# Nanobody changes against a melon pectinesterase inhibitor domain protein

Target, a pectinesterase inhibitor domain-containing protein from Cucumis melo (possibly a single domain of it): TTDLKGLAIYTLNLAHTNARKSLTLANSLAKSTTNPQLKQCYSSCAESYDEAVGDTENAQKDLALGDFNAVNIVTSGAMTEIDDCHDKFT

Starting binder, a 126-residue nanobody: EVQLLESGGGLVQAGDSLRLSCAASGRRFSRRIMGWFRQAPGKEREFVAAISGSGDSTYYADSVKGRFTISRDNAKNTVYLQMNSLKPEDTAIYYCAASKAPNFAHPYLADRYSYWGQGTQVTVSS

In silico complex, binder last:
Amino acid sequence: TTDLKGLAIYTLNLAHTNARKSLTLANSLAKSTTNPQLKQCYSSCAESYDEAVGDTENAQKDLALGDFNAVNIVTSGAMTEIDDCHDKFT
Amino acid sequence: EVQLLESGGGLVQAGDSLRLSCAASGRRFSRRIMGWFRQAPGKEREFVAAISGSGDSTYYADSVKGRFTISRDNAKNTVYLQMNSLKPEDTAIYYCAASKAPNFAHPYLADRYSYWGQGTQVTVSS
């Protein structure tokens, strides 16, 4: 369980970092883009990444409290947010 | 970016009712957990009430159960706090808060909320 907790912490930290980087990029692109449709797409992705940042932060806090069930639920939510943004660009 | 603006505060007498509103900007309001917190002078901010994105789940601090009701109107991007049977102890600045994520776990913890309003003053005279 110690190895699983360590892996979960590492994985969540990486997911959180990636979500924050993606959020920053999406916000920057939404600001700089003048095409209305593309601006809307970047803004929608930023909202998805913002939600994923929240999901991963909550999972980190729940894991620290020993609440592994809530971590599973929040982690699934973060993956849904990433998928939603991907769908908007494909 | 979410911005929150509370309204409806004021000066009332004990036993009176007030309804606070919080208008939210930005996208995905219906996915966000919304919460009300309050801070009396010289005290730490404390949890009051929270509601899930769909409105199906609510959670209240023991000190307000049966007197306060949280609700939301997702069509208007607004969350409400109906405060009945007000007491002088309810005097505080009331803050609206919104989450980034939809999971309704531990909604009484302030760290679940990423966006905060500037607050509205509620004063209940004895």

The site is mostly helical. It includes the target's acidic Glu47, Asp50, Glu51, Asp55, Asp62 and Glu81, basic Arg20 and Lys61, and hydrophobic Val53, Leu65, Ala70, Ile73 and Val74, with Asp67 in a loop. The nanobody meets it with CDR1 and CDR3. Numbering runs sequentially along each chain and follows no antibody scheme.

Every structure and binding outcome here is computed, and nothing has been measured. Each mutant is compared with the parent sequence, meaning the best design up to that point.

## P102V

The binder's Pro102, in CDR3, only grazes the target's Glu51 and Asp55. In the presence of P102V, predicted binding appears essentially unaffected, and the parent sequence stays. Val102 rests against Glu51, and the backbone at binder positions 102 and 103 hydrogen-bonds to Asp55. The binder's Lys100 loses contact with the target's Gly54, which may offset these gains.

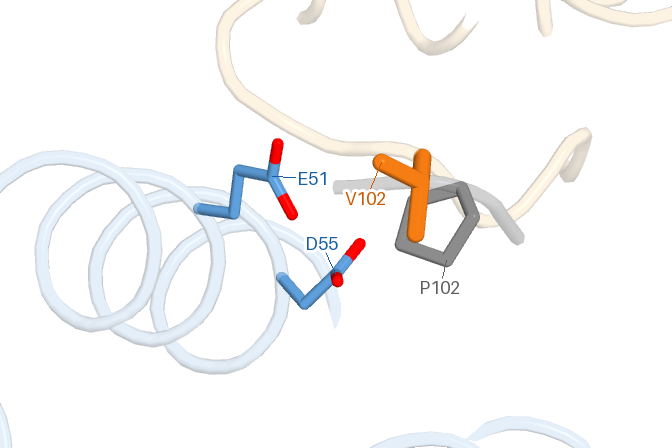
P102V beside the target's Glu51 and Asp55, with the old side chain gray, the new one orange and target residues blue. These views use one predicted model apiece and draw its polar contacts as dashes; the text goes by what most predictions agree on, which may be fewer bonds.

## R31Y+R112Y

The binder's Arg31, in CDR1, forms salt bridges with the target's Glu51 and Glu81. Its Arg112, in CDR3, pairs with Asp62 and lies against Asn58. The predicted binding verdict for R31Y+R112Y is much worsened. The mutant has no reliable placement on the target. Neutral tyrosine cannot replace these charge pairs, a likely cause, though the two changes cannot be weighed separately.

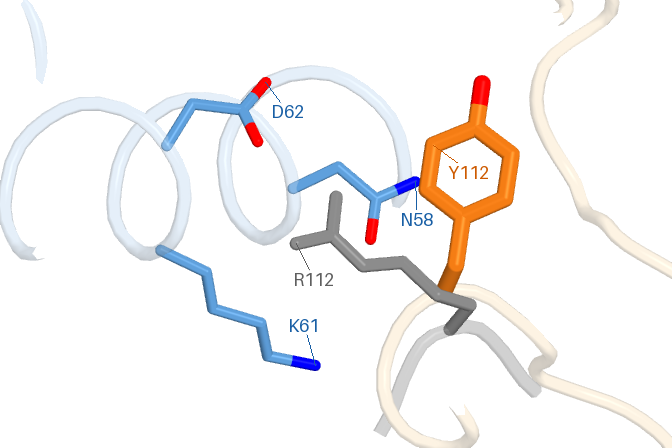
R112Y with the target's Asn58, Lys61 and Asp62.

## K100G+P102Y

In CDR3, the binder's Lys100 forms a salt bridge with the target's Asp50 and lies across Val53 and Gly54, while Pro102 skims Glu51 and Asp55. For K100G+P102Y, the computed call is far worse, with no dependable bound structure. Glycine gives up the charge and side-chain packing, and tyrosine may be too bulky for its place. Either could be responsible.

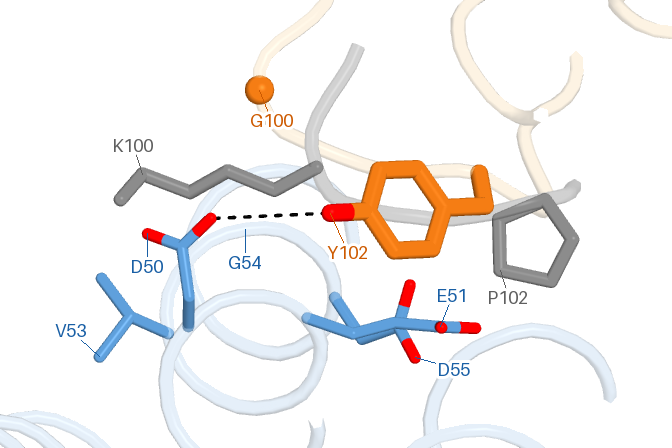
K100G+P102Y with the target's Asp50, Glu51, Val53, Gly54 and Asp55.

## D111P

The binder's Asp111, in CDR3, touches the target's Lys61 and hydrogen-bonds to it through the backbone. Predicted affinity following D111P turns out lower, and the binder's position becomes uncertain. Proline restricts the backbone and may disturb that hydrogen bond. It also removes a negative charge beside the lysine.

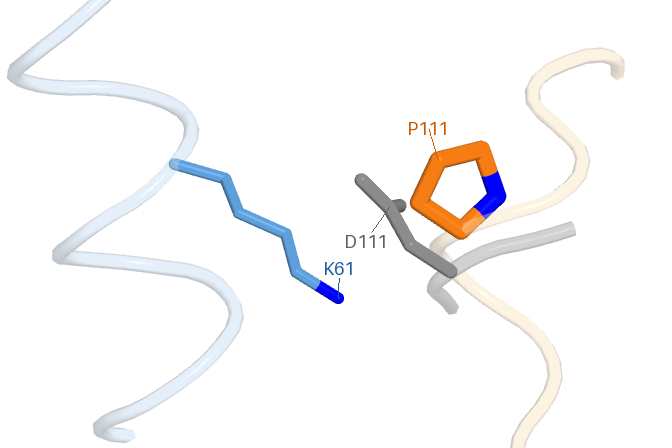
D111P with the target's Lys61.

## K100A+Y115W

The binder's Lys100 and Tyr115, both in CDR3, meet the target's Asp50, by a salt bridge and a hydrogen bond respectively. With K100A+Y115W, modelled binding appears diminished, and no trustworthy complex emerges. Alanine has no charge and tryptophan lacks the tyrosine hydroxyl, so Asp50 probably loses these partners together.

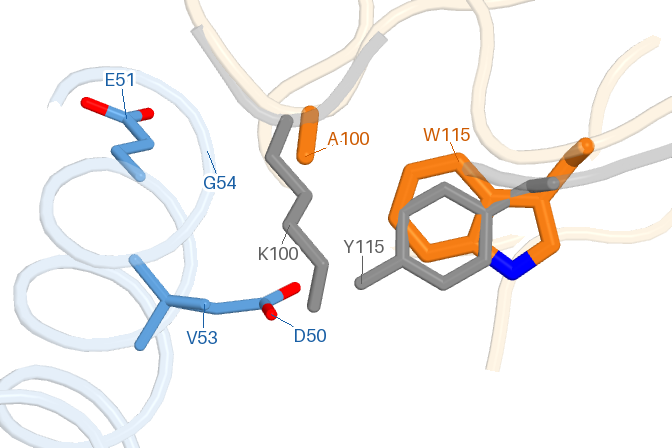
K100A+Y115W with the target's Asp50, Glu51, Val53 and Gly54.

## R28Q+R112K

The binder's Arg28, in CDR1, lies against the target's Glu47, hydrogen-bonds to Ser48 and forms a salt bridge with Glu51. Binder Arg112 pairs with the target's Asp62. The computed verdict on R28Q+R112K is sharply worsened binding, without a settled pose. Glutamine drops the charge, while lysine keeps it but has less reach and fewer hydrogen-bond donors than arginine. Both may contribute.

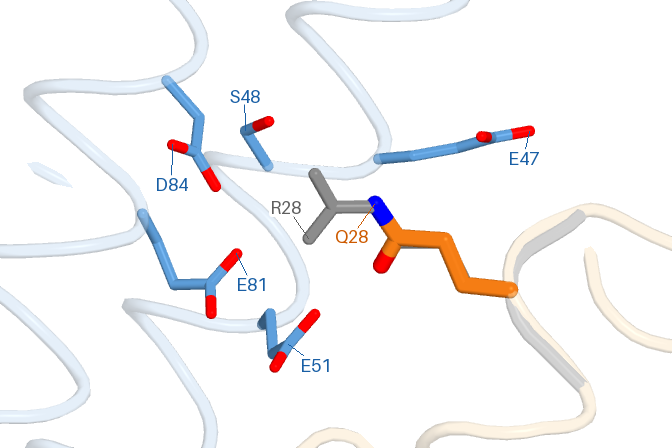
R28Q laid onto the parent sequence's pose, with the target's Glu47, Ser48, Glu51, Glu81 and Asp84.

## R28E

Besides contacting the target's Glu47, Ser48 and Glu51, the binder's Arg28 sits near a like charge, the target's Lys88. For R28E, the predicted call is far worse. The mutant cannot be placed with confidence. A negative charge among the target's carboxylates probably costs much more than any attraction to Lys88 could return.

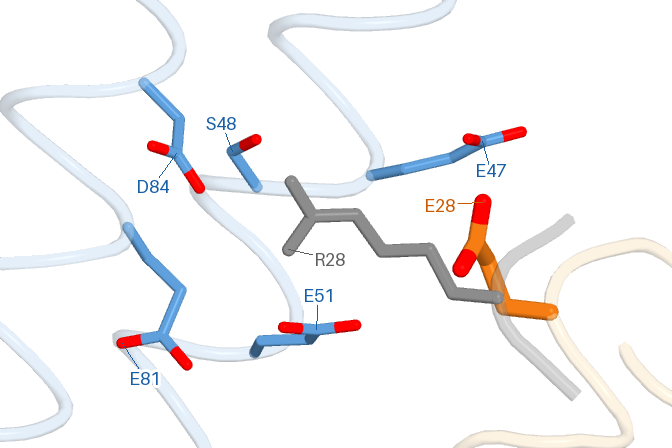
R28E with the target's Glu47, Ser48, Glu51, Glu81 and Asp84.

## P102Y+R112Y

The binder's Pro102 makes only marginal contact with the target's Glu51 and Asp55, whereas Arg112 touches Asn58 and pairs with Asp62. Computed affinity following P102Y+R112Y turns out much lower, with no credible docked structure. Losing the salt bridge and crowding position 102 are both plausible causes. Each change has appeared in another unfavorable pair, but neither has been tried alone.

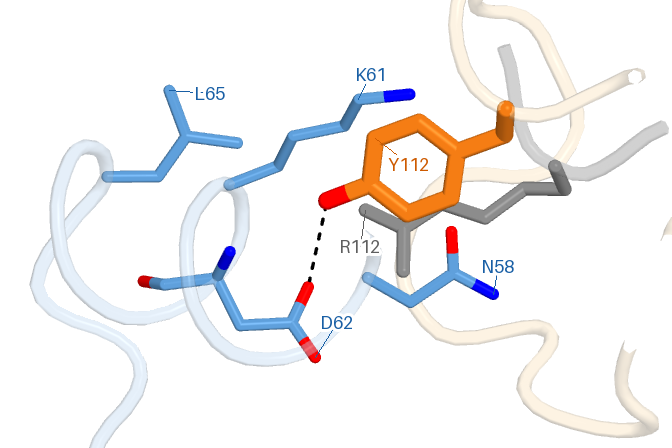
R112Y with the target's Asn58, Lys61, Asp62 and Leu65.

## R28D

This change puts a short acidic side chain in place of the binder's Arg28, the partner of the target's Glu47, Ser48 and Glu51. In the presence of R28D, predicted binding appears greatly diminished, and the binding geometry is unresolved. Aspartate and glutamate fare alike despite their different lengths, which suggests that the position needs its positive charge.

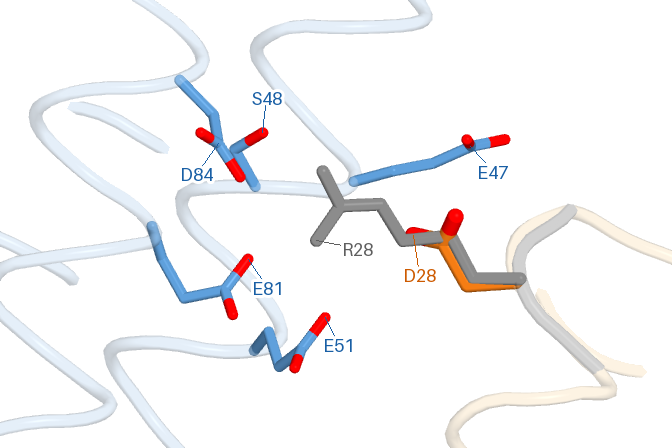
R28D laid onto the parent sequence's pose, with the target's Glu47, Ser48, Glu51, Glu81 and Asp84.

## I33S+K100R

The binder's Ile33, in CDR1, has no lasting contact with the target, while Lys100 engages the target's Asp50, Val53 and Gly54. The predicted binding verdict for I33S+K100R is improved, and this mutant becomes the parent sequence.

Arg100 keeps the lysine's contacts, although it comes near the like charge of the target's Arg20. Ser33 stays off the interface. Elsewhere, binder Arg28 gains a salt bridge with Glu47 and moves clear of Lys88, His106 reaches the target's Leu65, and Arg112 shifts from Asn58 to Lys61. The benefit may come from this wider adjustment and cannot be assigned to either change.

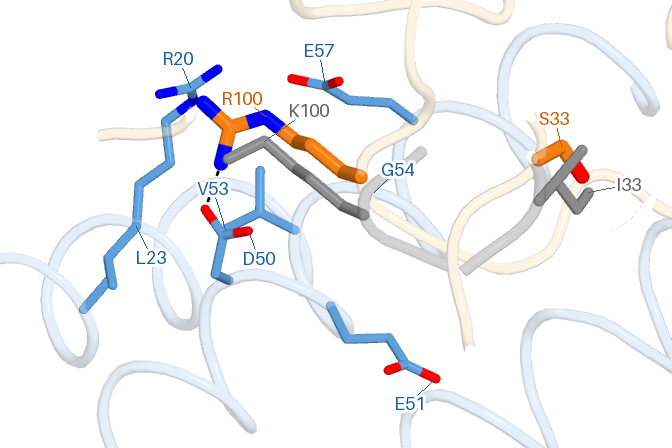
I33S+K100R with the target's Arg20, Leu23, Asp50, Glu51, Val53, Gly54 and Glu57.

## R100K+R112I

The binder's Arg100 now pairs with the target's Asp50, and Arg112 pairs with Asp62 while lying against Lys61. For R100K+R112I, the modelled call is far worse, and no convincing pose remains. Lysine at position 100 supported a bound structure in the starting design, so suspicion falls mainly on isoleucine, which cannot form a salt bridge with Asp62.

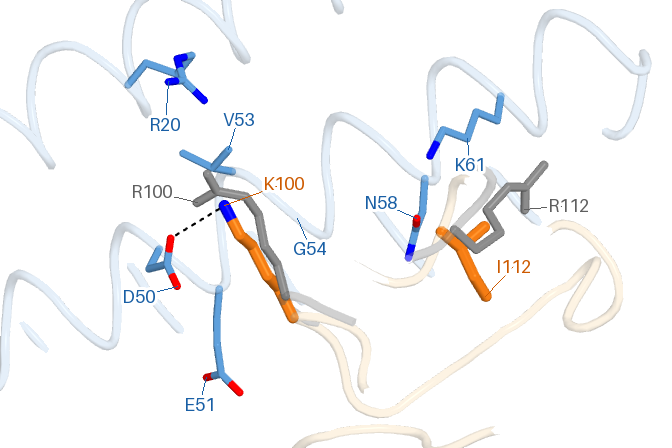
R100K+R112I with the target's Arg20, Asp50, Glu51, Val53, Gly54, Asn58 and Lys61.

## D56G+N103W

Neither the binder's Asp56, in CDR2, nor its Asn103, in CDR3, holds a steady target contact in the current parent sequence. Predicted affinity following D56G+N103W turns out much lower. The complex is too uncertain to interpret, and the earlier contacts do not explain the drop.

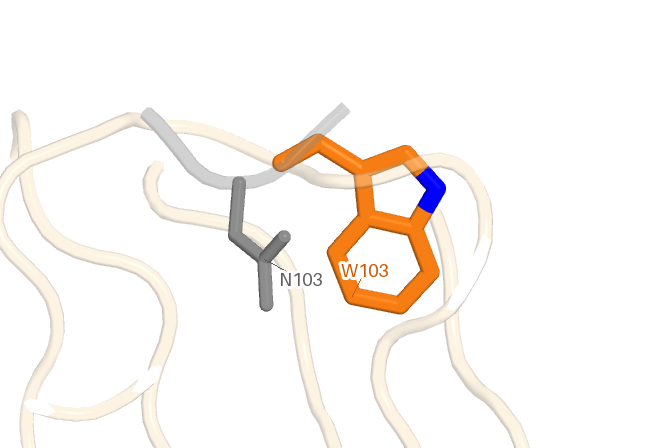
N103W laid onto the parent sequence's pose, with no target residue close enough to draw.

## N103W+F104T

The binder's Asn103 has no consistent target partner, and its CDR3 neighbor Phe104 just brushes the target's Val74. With N103W+F104T, computed binding appears enhanced, and both changes enter the parent sequence.

Trp103 packs against the target's Ile73 and Val74, while Thr104 grazes Asn58. Binder Arg28 loses its salt bridge to Glu47, and Ala101 lifts off the target's Gly54 and Asp55. Covering a hydrophobic patch with a large ring plausibly outweighs those losses. Since N103W also appears in the preceding mutant, either D56G is harmful or the tryptophan needs the smaller neighbor at position 104.

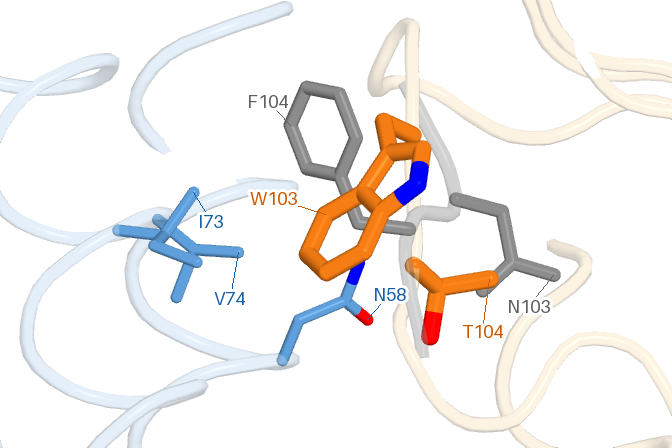
N103W+F104T with the target's Asn58, Ile73 and Val74.

## S52L

The binder's Ser52, in CDR2, makes no stable contact with the target. The modelled binding verdict for S52L is improved, and the change is carried forward. Leu52 has no steady target contact either. However, binder Arg28 regains its salt bridge with Glu47, Ala101 returns to Gly54 and Asp55, and the close approach of like charges between Arg112 and the target's Lys61 disappears. The effect is probably indirect, perhaps through support of the binding loops.

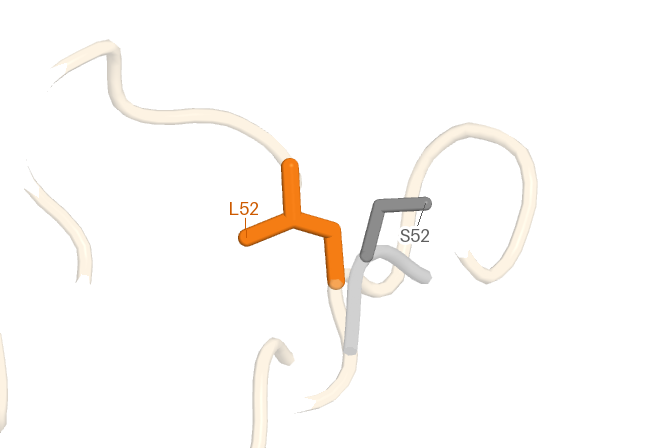
S52L, with no target residue close enough to draw.

## H106N

The binder's His106, in CDR3, rests on the target's Leu65 and hydrogen-bonds to Asp67. For H106N, the predicted call is far worse. Asn106 only skims Asp62 and Asp67. Although binder Arg28 gains packing with Glu51, Arg32 loses a salt bridge to Asp50, Arg100 leaves Val53 and Trp103 leaves Ala70. The smaller amide seems unable to match the ring's combined packing and hydrogen bonding, and the wider interface may loosen as a result.

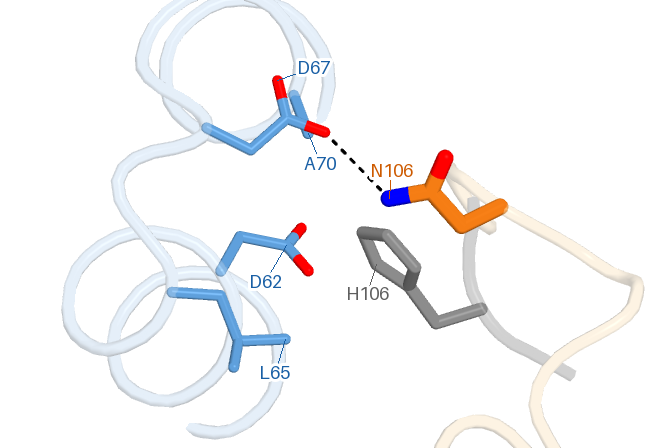
H106N with the target's Asp62, Leu65, Asp67 and Ala70.

## R100H+D111Y

The binder's Arg100 engages the target's Asp50, Val53 and Gly54, and Asp111 holds Lys61 through packing and a backbone hydrogen bond. Modelled affinity following R100H+D111Y turns out much lower, with no reliable bound arrangement. Histidine is shorter and mostly neutral, making it a poor partner for Asp50, and tyrosine replaces a negative charge with bulk beside Lys61. Their separate effects are unknown.

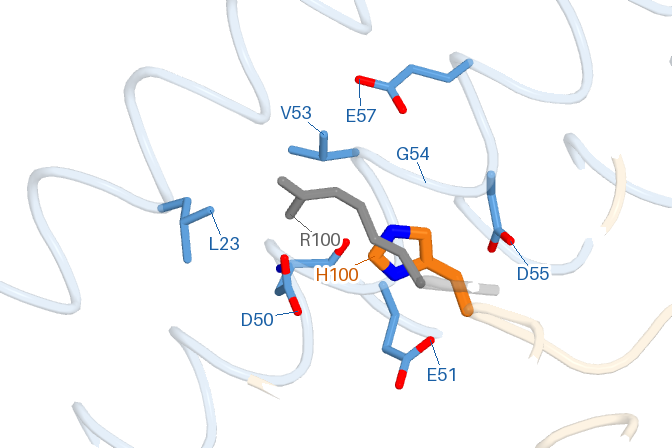
R100H with the target's Leu23, Asp50, Glu51, Val53, Gly54, Asp55 and Glu57.

## S99G

The binder's Ser99, in CDR3, has no persistent target contact. In the presence of S99G, predicted binding appears about the same, so the parent sequence is kept. Gly99 also stays off the interface, suggesting that the serine side chain contributes little.

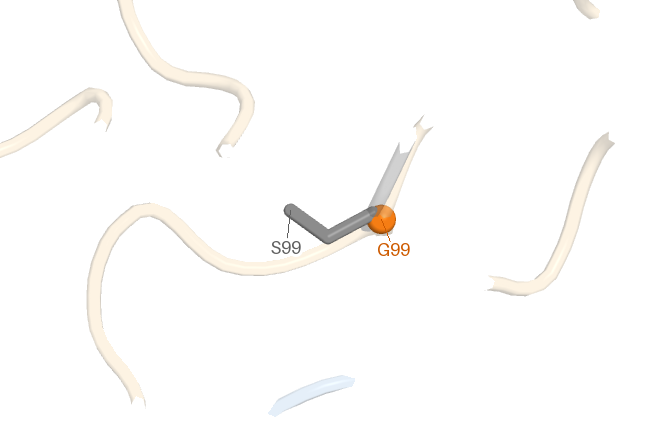
S99G, with no target residue close enough to draw.

## The final design

The best design carries I33S+S52L+K100R+N103W+F104T. It is predicted to bind far better than the starting nanobody, and its modelled interface is confident.

Final sequence: EVQLLESGGGLVQAGDSLRLSCAASGRRFSRRSMGWFRQAPGKEREFVAAILGSGDSTYYADSVKGRFTISRDNAKNTVYLQMNSLKPEDTAIYYCAASRAPWTAHPYLADRYSYWGQGTQVTVSS

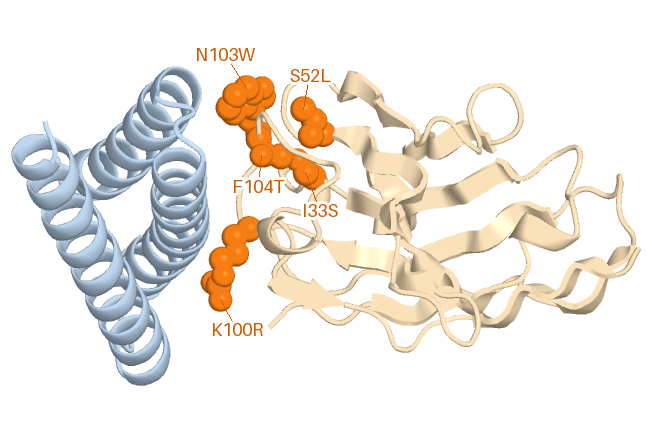
The final complex, with the target pale blue, the binder pale orange and side chains that differ from the start as orange spheres.

## What this target wants from a binder

The predictions favor long, positively charged side chains facing the target's acidic residues. In CDR1, Arg27 pairs with Glu47, Arg28 with Glu47, Glu51 and Glu81, Arg31 with Glu51 and Glu81, and Arg32 with Asp50. In CDR3, Arg100 pairs with Asp50 and Arg112 with Asp62. The evidence is most direct at position 28, where either acidic replacement alone is strongly disfavored. Every mutant that removes the charge at 31, 100 or 112 also fares worse, though always alongside a second change.

The predictions also favor tryptophan at binder position 103, accompanied by Thr104, over the target's Ala70, Ile73 and Val74. His106 suits the spot between Leu65 and Asp67, where a polar ring can both pack and hydrogen-bond. Asn106 is best avoided, as is proline at 111, where aspartate holds the target's Lys61.

Binder position 102 tolerates proline or valine, while tyrosine there appears only in unfavorable pairs. Position 99 accepts serine or glycine. Residues outside the interface deserve attention too, since Leu52 improves predicted binding without a steady target contact of its own.